# Reshaping a nanobody against archaeal ribosomal protein uS17

Our target was the archaeal small ribosomal subunit protein uS17: MTRDIGIDVPEPSKECNDVHCPFHGKLSVRGQILVGTVISAKMDKSVVIERRYEKMVSKYQRYEKRRSIMHVHNPPCINAKVGDVVTVAECRPLSKTKSFVVIQSEGVQK

Our starting binder was this nanobody: QWQLVESGGGLVQAGGSLRLSCTASGFDLRNYVNGWYRQTAGNEREWVAAILSVRLIRYADSVKGRFTISRDNAKNTVYLQMNSLKPEDTAVYYCAAAQSFTGGRLVNVPYWGQGTPVTVSS

In silico complex, binder last:
């Protein structure tokens, strides 16, 4: 049975027994919601996501390309893959570097 | 270079409808939280709606049930369907693409549109 995580997203089609799954475990999500692209999925139940953007340099109207990465918990029931566009939600720190969890994954398209 | 271009604004009678469009070039809207803000003279921009995915959508209380946000990924365009318009909806409407969403607003907005004016007459 899938928990109501307080965010209206599609329920995962698979079940899992991951205690850190917001749908099937005990993890609560709150705060920020982010969108990013998975660039690495090498570690168990974890992904690295990337967000790229341009930032205006205030001195002159000049844009600099910027890149941000973060480590995110990847529940087995979602199991996001490299190339997926994911929606991630803030949670309590799960490790030194992880305080976000995947709540929705959209596969590689176009 | 990136660009967000709004269209669809104009003059409409109270109770009427408008559909605003915002088309992005130079970046893919799918990779961002997309949203709409509005601003009246002398006031700060007020958040109106956000779309994080096709299924994850948020509205300000003042527009719930009247406005609908949507996104067409193939056209790289986000829309705001505004129904049952009231004179207090009169504002310049801005499209935005942001890094994140929290607390009823977009956070770390790297992309803003130029704005499209909407006037709702009584």
């Amino acid at each position: 049975m899938t928990r109501d995580i307080g965010i209206d997203v599609p329920e995962p089609s698979k079940e899992c027994n991951d205690v850190h799954c917001p749908f099937h475990g005990k993890l609560s999500v709150r705060g920020q919601i982010l969108v990013g692209t998975v660039i690495s999925a090498k570690m168990d139940k974890s992904v690295v996501i990337e967000r790229r953007y341009e930032k205006m340099v205030s001195k002159y109207q000049r844009y600099e390309k910027r890149r941000s990465i973060m480590h995110v918990h990847n529940p087995p029931c979602i199991n996001a893959k490299v190339g997926d566009v994911v929606t991630v939600a803030e949670c309590r720190p799960l490790s030194k570097t992880k305080s976000f969890v995947v709540i929705q994954s959209e596969g590689v398209q176009k | 270079q990136w660009q967000l271009v709004e269209s669809g604004g104009g003059l409409v009678q109270a109770g009427g409808s408008l559909r605003l469009s915002c088309t992005a070039s130079g970046f893919d809207l799918r990779n961002y939280v997309n949203g709409w803000y509005r601003q009246t003279a002398g006031n700060e921009r007020e958040w109106v709606a956000a779309i994080l995915s096709v299924r994850l959508i948020r509205y300000a209380d003042s527009v719930k049930g009247r406005f609908t946000i949507s996104r067409d990924n193939a056209k790289n365009t986000v829309y705001l369907q505004m129904n049952s318009l009231k004179p207090e909806d009169t504002a310049v409407y801005y499209c935005a693409a942001a890094q994140s969403f929290t607390g009823g607003r977009l956070v770390n907005v790297p992309y803003w549109g130029q704005g499209t004016p909407v006037t709702v007459s009584s």

The site lay mostly on the target's strands, around Ile33, Tyr53 and Gln104, and extended onto neighbouring loops. All three of the nanobody's binding loops, the CDRs, reached it, as did its framework residue Trp2. Numbering runs sequentially along each chain, with no antibody scheme.

The structures and binding effects are all model predictions, and experiments might tell a different story. Each variant was built on the best design so far, which I'll call the reference, and compared with it.

## 1. Tyr111Leu

The first edit was Tyr111Leu, and predicted binding held steady. In CDR3, the tyrosine had hydrogen-bonded to the backbone of target Glu54, whereas leucine found no lasting contact. Binder Trp2 shifted from target Tyr63 to Tyr53, perhaps compensating. The edit was not kept.

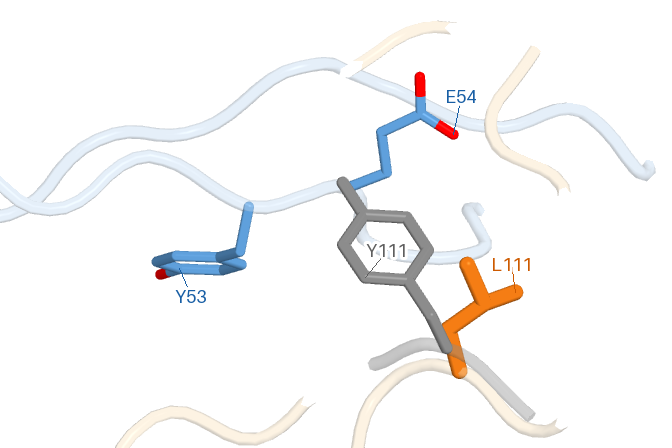
Tyr111Leu beside target Tyr53 and Glu54, with the old side chain gray, the new one orange and target residues blue. Throughout, dashed lines are the polar contacts of just the one model drawn; the description keeps to bonds found in a majority of the models.

## 2. Ser53Val and Arg55Leu

Ser53Val with Arg55Leu was likely a setback. In CDR2, the serine had hydrogen-bonded to target Gln104, and the arginine had rested against target Pro10. Valine has no hydroxyl to offer, but the variant could not be placed reliably, so the cause stayed open.

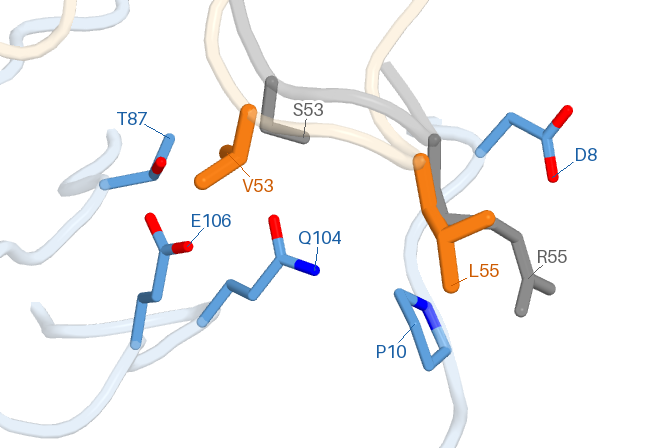
Ser53Val and Arg55Leu near target Pro10 and Gln104.

## 3. Arg30Glu and Asn31Gly

Arg30Glu with Asn31Gly probably left the binder holding less tightly, by prediction. In CDR1, the arginine had leaned on target Val85, which the asparagine only grazed. No dependable pose emerged to separate the charge reversal from glycine's added flexibility.

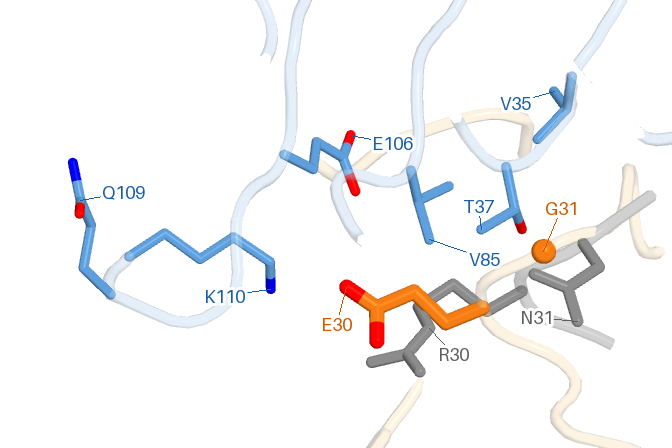
Arg30Glu and Asn31Gly near target Val35, Thr37 and Val85.

## 4. Thr102Ile

With Thr102Ile in place, modelled binding about matched the reference. This CDR3 position still lay against target Gln32 and now also met Gly31, to no evident benefit. The starting design remained our reference.

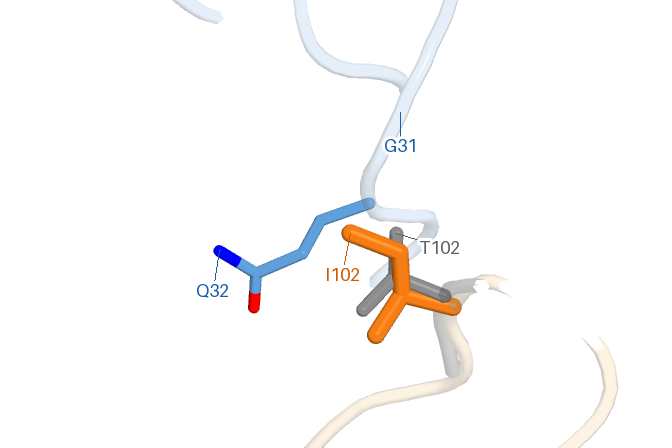
Thr102Ile beside target Gly31 and Gln32.

## 5. Asn31Leu and Gln99Glu

Predicted affinity after Asn31Leu and Gln99Glu turned out essentially unchanged. Leucine, like asparagine, only brushed target Val35, Thr37 and Val85. In CDR3, glutamate loosened glutamine's contact with target Tyr53, while binder Tyr111 gained packing against target Glu54. Neither edit was kept.

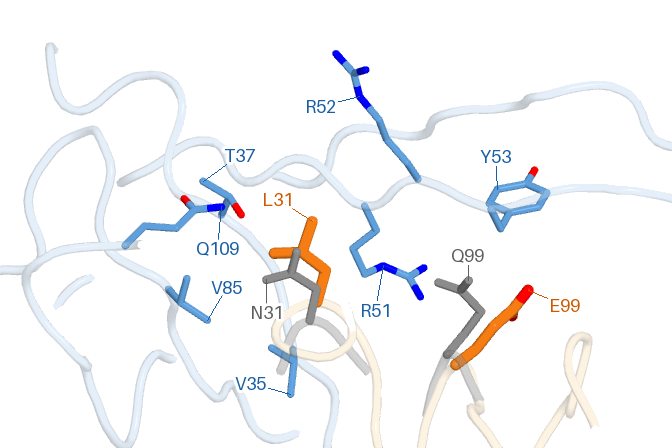
Asn31Leu and Gln99Glu with target Thr37, Arg51, Tyr53 and Val85.

## 6. Asn34Thr

Next came Asn34Thr, and computed binding stayed level. Neither side chain at this CDR1 position held a steady contact. Elsewhere, binder Arg71 gained a salt bridge to target Glu106, and binder Trp2 traded target Tyr63 for Tyr53, yet the reference stood.

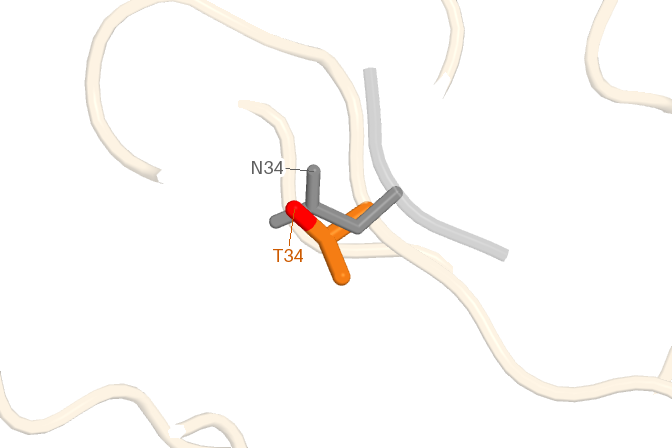
Asn34Thr, with no target residue close enough to draw.

## 7. Gln99Leu

Gln99Leu was likely an improvement, and it entered the reference. Leucine kept the packing against target Tyr53 and added a backbone hydrogen bond with target Arg51, while binder Arg30 reached target Gln109. Recall that glutamate here, in a paired edit, had brought no gain. A nonpolar side chain may suit that aromatic ring better than either polar one.

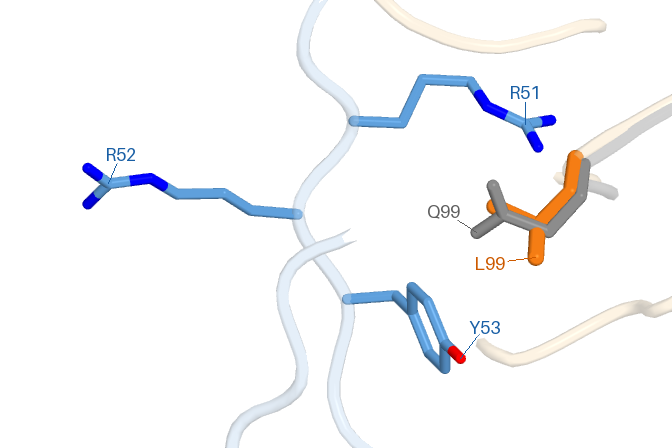
Gln99Leu beside target Arg51, Arg52 and Tyr53.

## 8. Val33Ala and Tyr111Phe

Val33Ala with Tyr111Phe probably loosened binding, according to the model. Alanine lost valine's faint contact with target Ile33 and Val35. Phenylalanine gave up the hydrogen bond to target Glu54 and most of the packing against Tyr53. Although binder Trp2 and Phe101 found new packing, CDR2 lost hydrogen bonds to target Gln104 and Glu106, suggesting a wider disturbance.

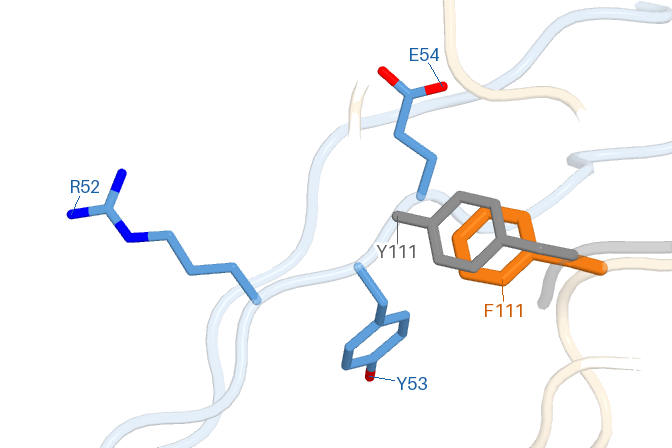
Tyr111Phe beside target Arg52, Tyr53 and Glu54.

## 9. Pro110Tyr

With Pro110Tyr in place, predicted binding was weaker than for the reference. Both residues lay against target Tyr53, so the contacts did not explain the loss. Proline restricts its own backbone, and may have been holding CDR3 in a useful shape.

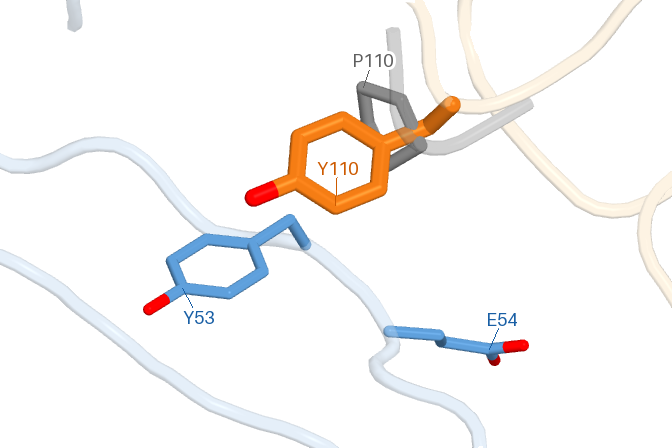
Pro110Tyr beside target Tyr53 and Glu54.

## 10. Arg55Leu

Computed affinity following Arg55Leu alone was about unchanged, so arginine stayed. Leucine covered target Pro10 just as arginine had, suggesting that the charge mattered little. That casts suspicion on Ser53Val in the second variant, though valine was never tested alone.

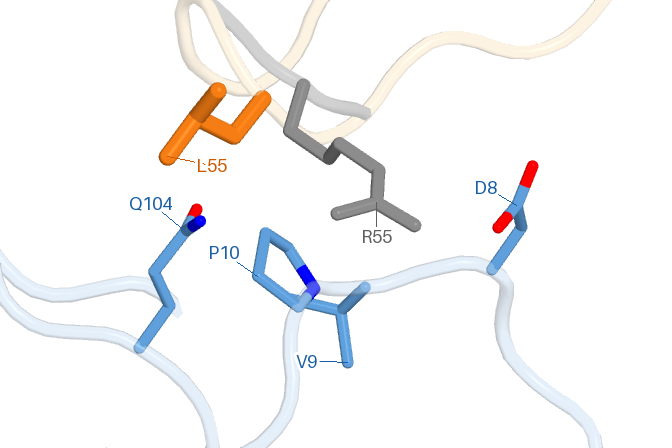
Arg55Leu near target Asp8, Val9 and Pro10.

## 11. Asn31Arg and Ser100Tyr

Asn31Arg and Ser100Tyr were tried together, and predicted binding dropped sharply. In the reference, the asparagine hydrogen-bonded to target Thr37, while the serine bonded to target Gln32 and sat against Leu34. Either bulky replacement might have crowded the interface, but there was no trustworthy pose to check.

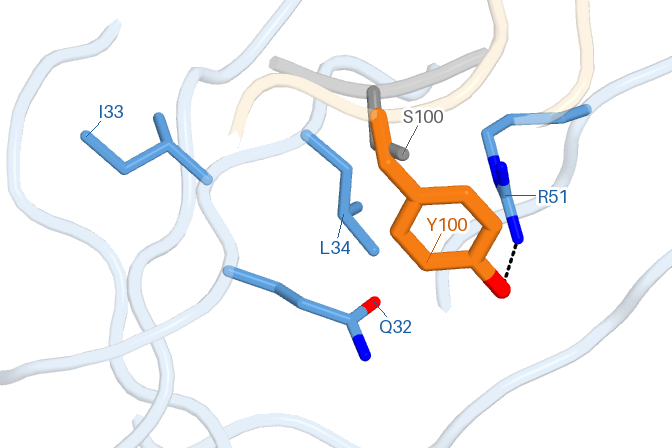
Ser100Tyr near target Gln32, Leu34 and Arg51.

## 12. Leu52Gly and Leu56Ile

Leu52Gly with Leu56Ile was likely a major setback. These CDR2 leucines had covered a hydrophobic patch, the first on target Ile33 and the second on target Ile7 and Val9. The variant found no convincing placement. Glycine removes the side chain altogether, making it a plausible but unproven culprit.

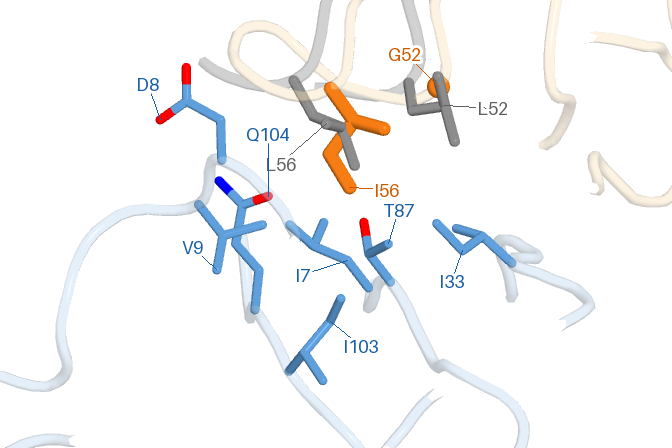
Leu52Gly and Leu56Ile near target Ile7, Val9 and Ile33.

## 13. Tyr32Ala

Tyr32Ala probably weakened the binder's hold, as modelled. This CDR1 tyrosine had hydrogen-bonded to the backbone of target Arg52, whereas alanine merely grazed target Val35. Presumably the position needed tyrosine's reach and polar tip.

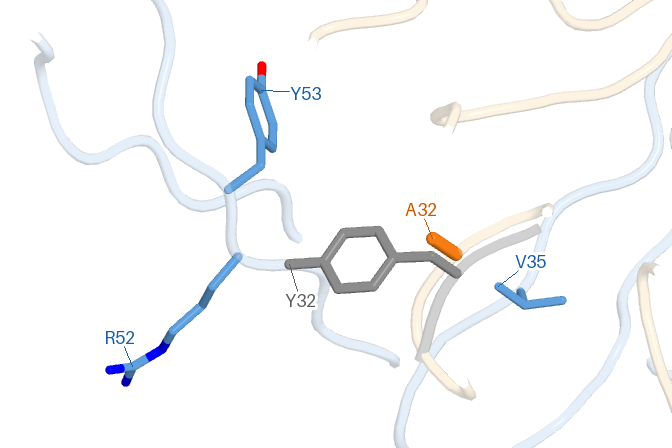
Tyr32Ala near target Val35, Arg52 and Tyr53.

## 14. Thr102Asn

With Thr102Asn in place, expected binding was much like that of the reference, which stayed. By now threonine hydrogen-bonded to the backbone of target Gly31, besides touching Gln32. Asparagine lay against both without that bond, so the bond seemed dispensable.

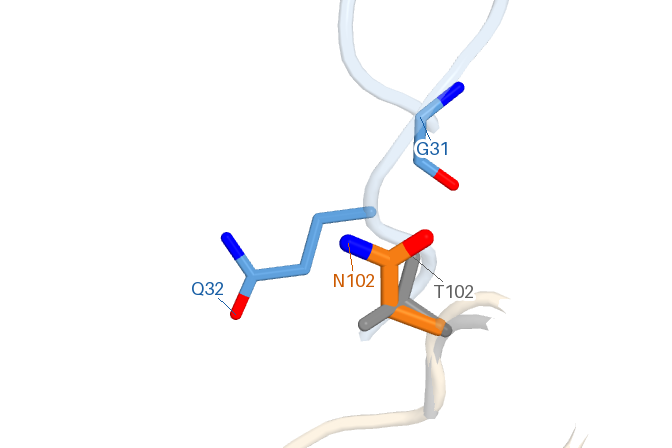
Thr102Asn beside target Gly31 and Gln32.

## 15. Val33Ile and Ser100Ile

Predicted affinity following Val33Ile and Ser100Ile came out about the same. Binder Ile33 settled against target Val35, while binder Ile100 met target Gln32 and Leu34 without serine's hydrogen bond. Added packing may have offset the lost bond. Neither edit was carried forward.

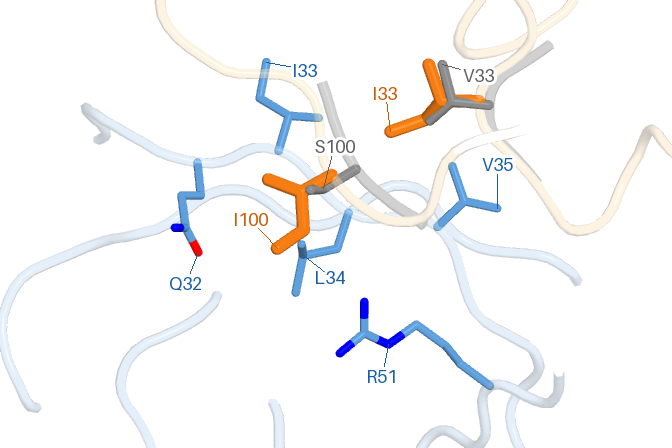
Val33Ile and Ser100Ile near target Gln32, Leu34 and Val35.

## 16. Ser53Gly

Then came Ser53Gly, and binding held steady in the model. The hydrogen bond to target Gln104 vanished and binder Arg30 left target Gln109, while binder Val54 gained packing against target Glu106. Serine stayed, but its hydroxyl looked optional. If valine did harm earlier, its branched bulk was the likelier reason.

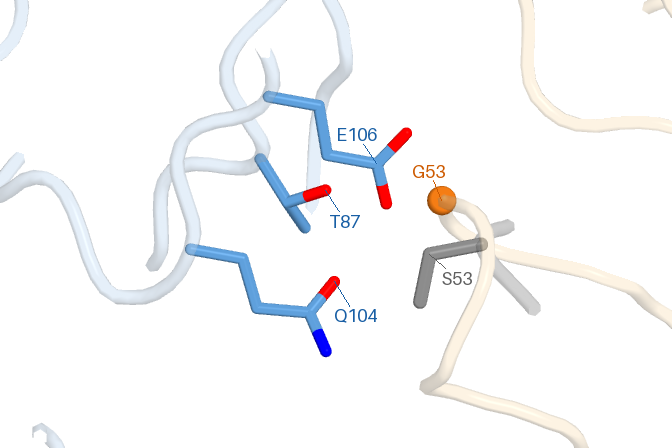
Ser53Gly near target Thr87, Gln104 and Glu106.

## 17. Thr102Arg

Thr102Arg was likely an improvement, and it joined Gln99Leu in the reference. Arginine lay along target Gly31 and Gln32 without threonine's hydrogen bond. Notice that isoleucine and asparagine had touched the same residues for no gain. Arginine's length or positive charge may have helped, but the contacts did not show how.

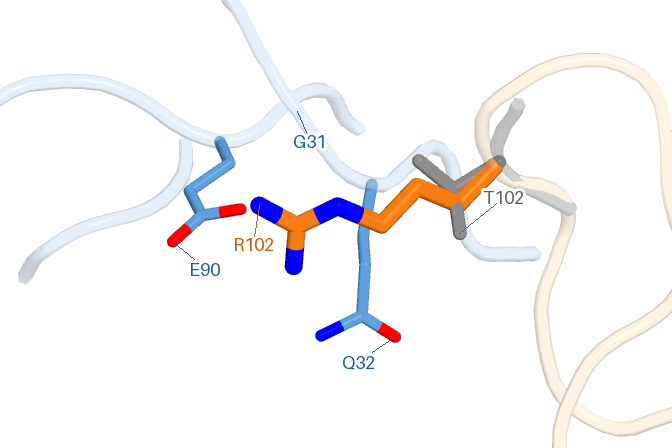
Thr102Arg with target Gly31, Gln32 and Glu90.

## 18. Asn31Leu and Leu56Ile

Asn31Leu with Leu56Ile probably tightened binding, by prediction, and both were kept. Binder position 31 exchanged a hydrogen bond to target Thr37 for packing against Val85. Binder position 56 kept target Val9, left Ile7 and reached Thr87 and Gln104. Better nonpolar fit is plausible, but neither edit was tested alone, so the credit belongs to the pair.

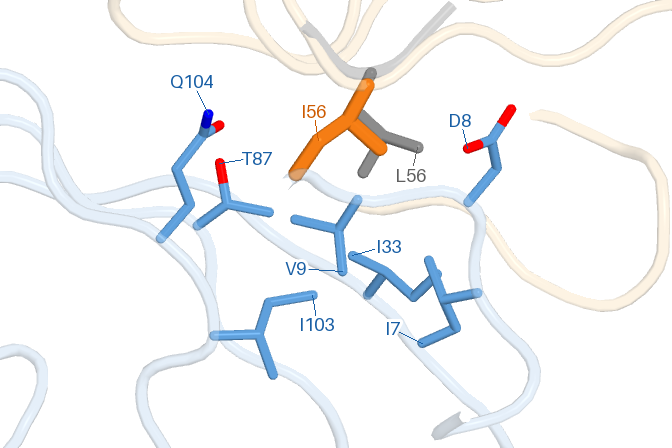
Leu56Ile near target Ile7, Val9, Thr87 and Gln104.

## What this target wants

The best design carried Asn31Leu, Leu56Ile, Gln99Leu and Thr102Arg: QWQLVESGGGLVQAGGSLRLSCTASGFDLRLYVNGWYRQTAGNEREWVAAILSVRIIRYADSVKGRFTISRDNAKNTVYLQMNSLKPEDTAVYYCAAALSFRGGRLVNVPYWGQGTPVTVSS

It was predicted to bind far better than the start, with moderate confidence in its interface.

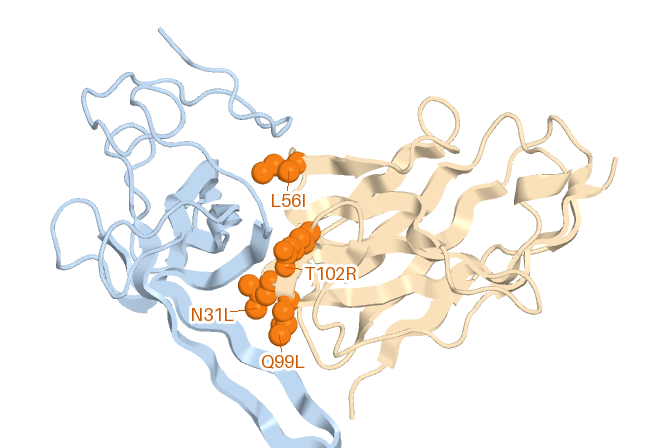
The whole final complex, target pale blue and binder pale orange, with side chains that differ from the start as orange spheres.

So what did the predictions favor? They favored nonpolar packing, with binder Leu99 on target Tyr53, binder Leu52 on target Ile33 and, as a pair, binder Leu31 and Ile56 on target Val85 and Val9. Around that packing, binder Tyr32, Tyr111 and the main chain of Phe101 hydrogen-bonded to the target's backbone, although Tyr111 could be replaced by leucine.

In the binder's CDR3, they also preferred proline at 110 and arginine at 102, while CDR2 tolerated glycine at 53 and leucine at 55. They disfavored trimming Tyr32 to alanine or putting tyrosine at 110. Paired edits warned, less specifically, against glycine at 52, valine at 53, Arg30Glu with Asn31Gly, Val33Ala with Tyr111Phe, and arginine at 31 with tyrosine at 100.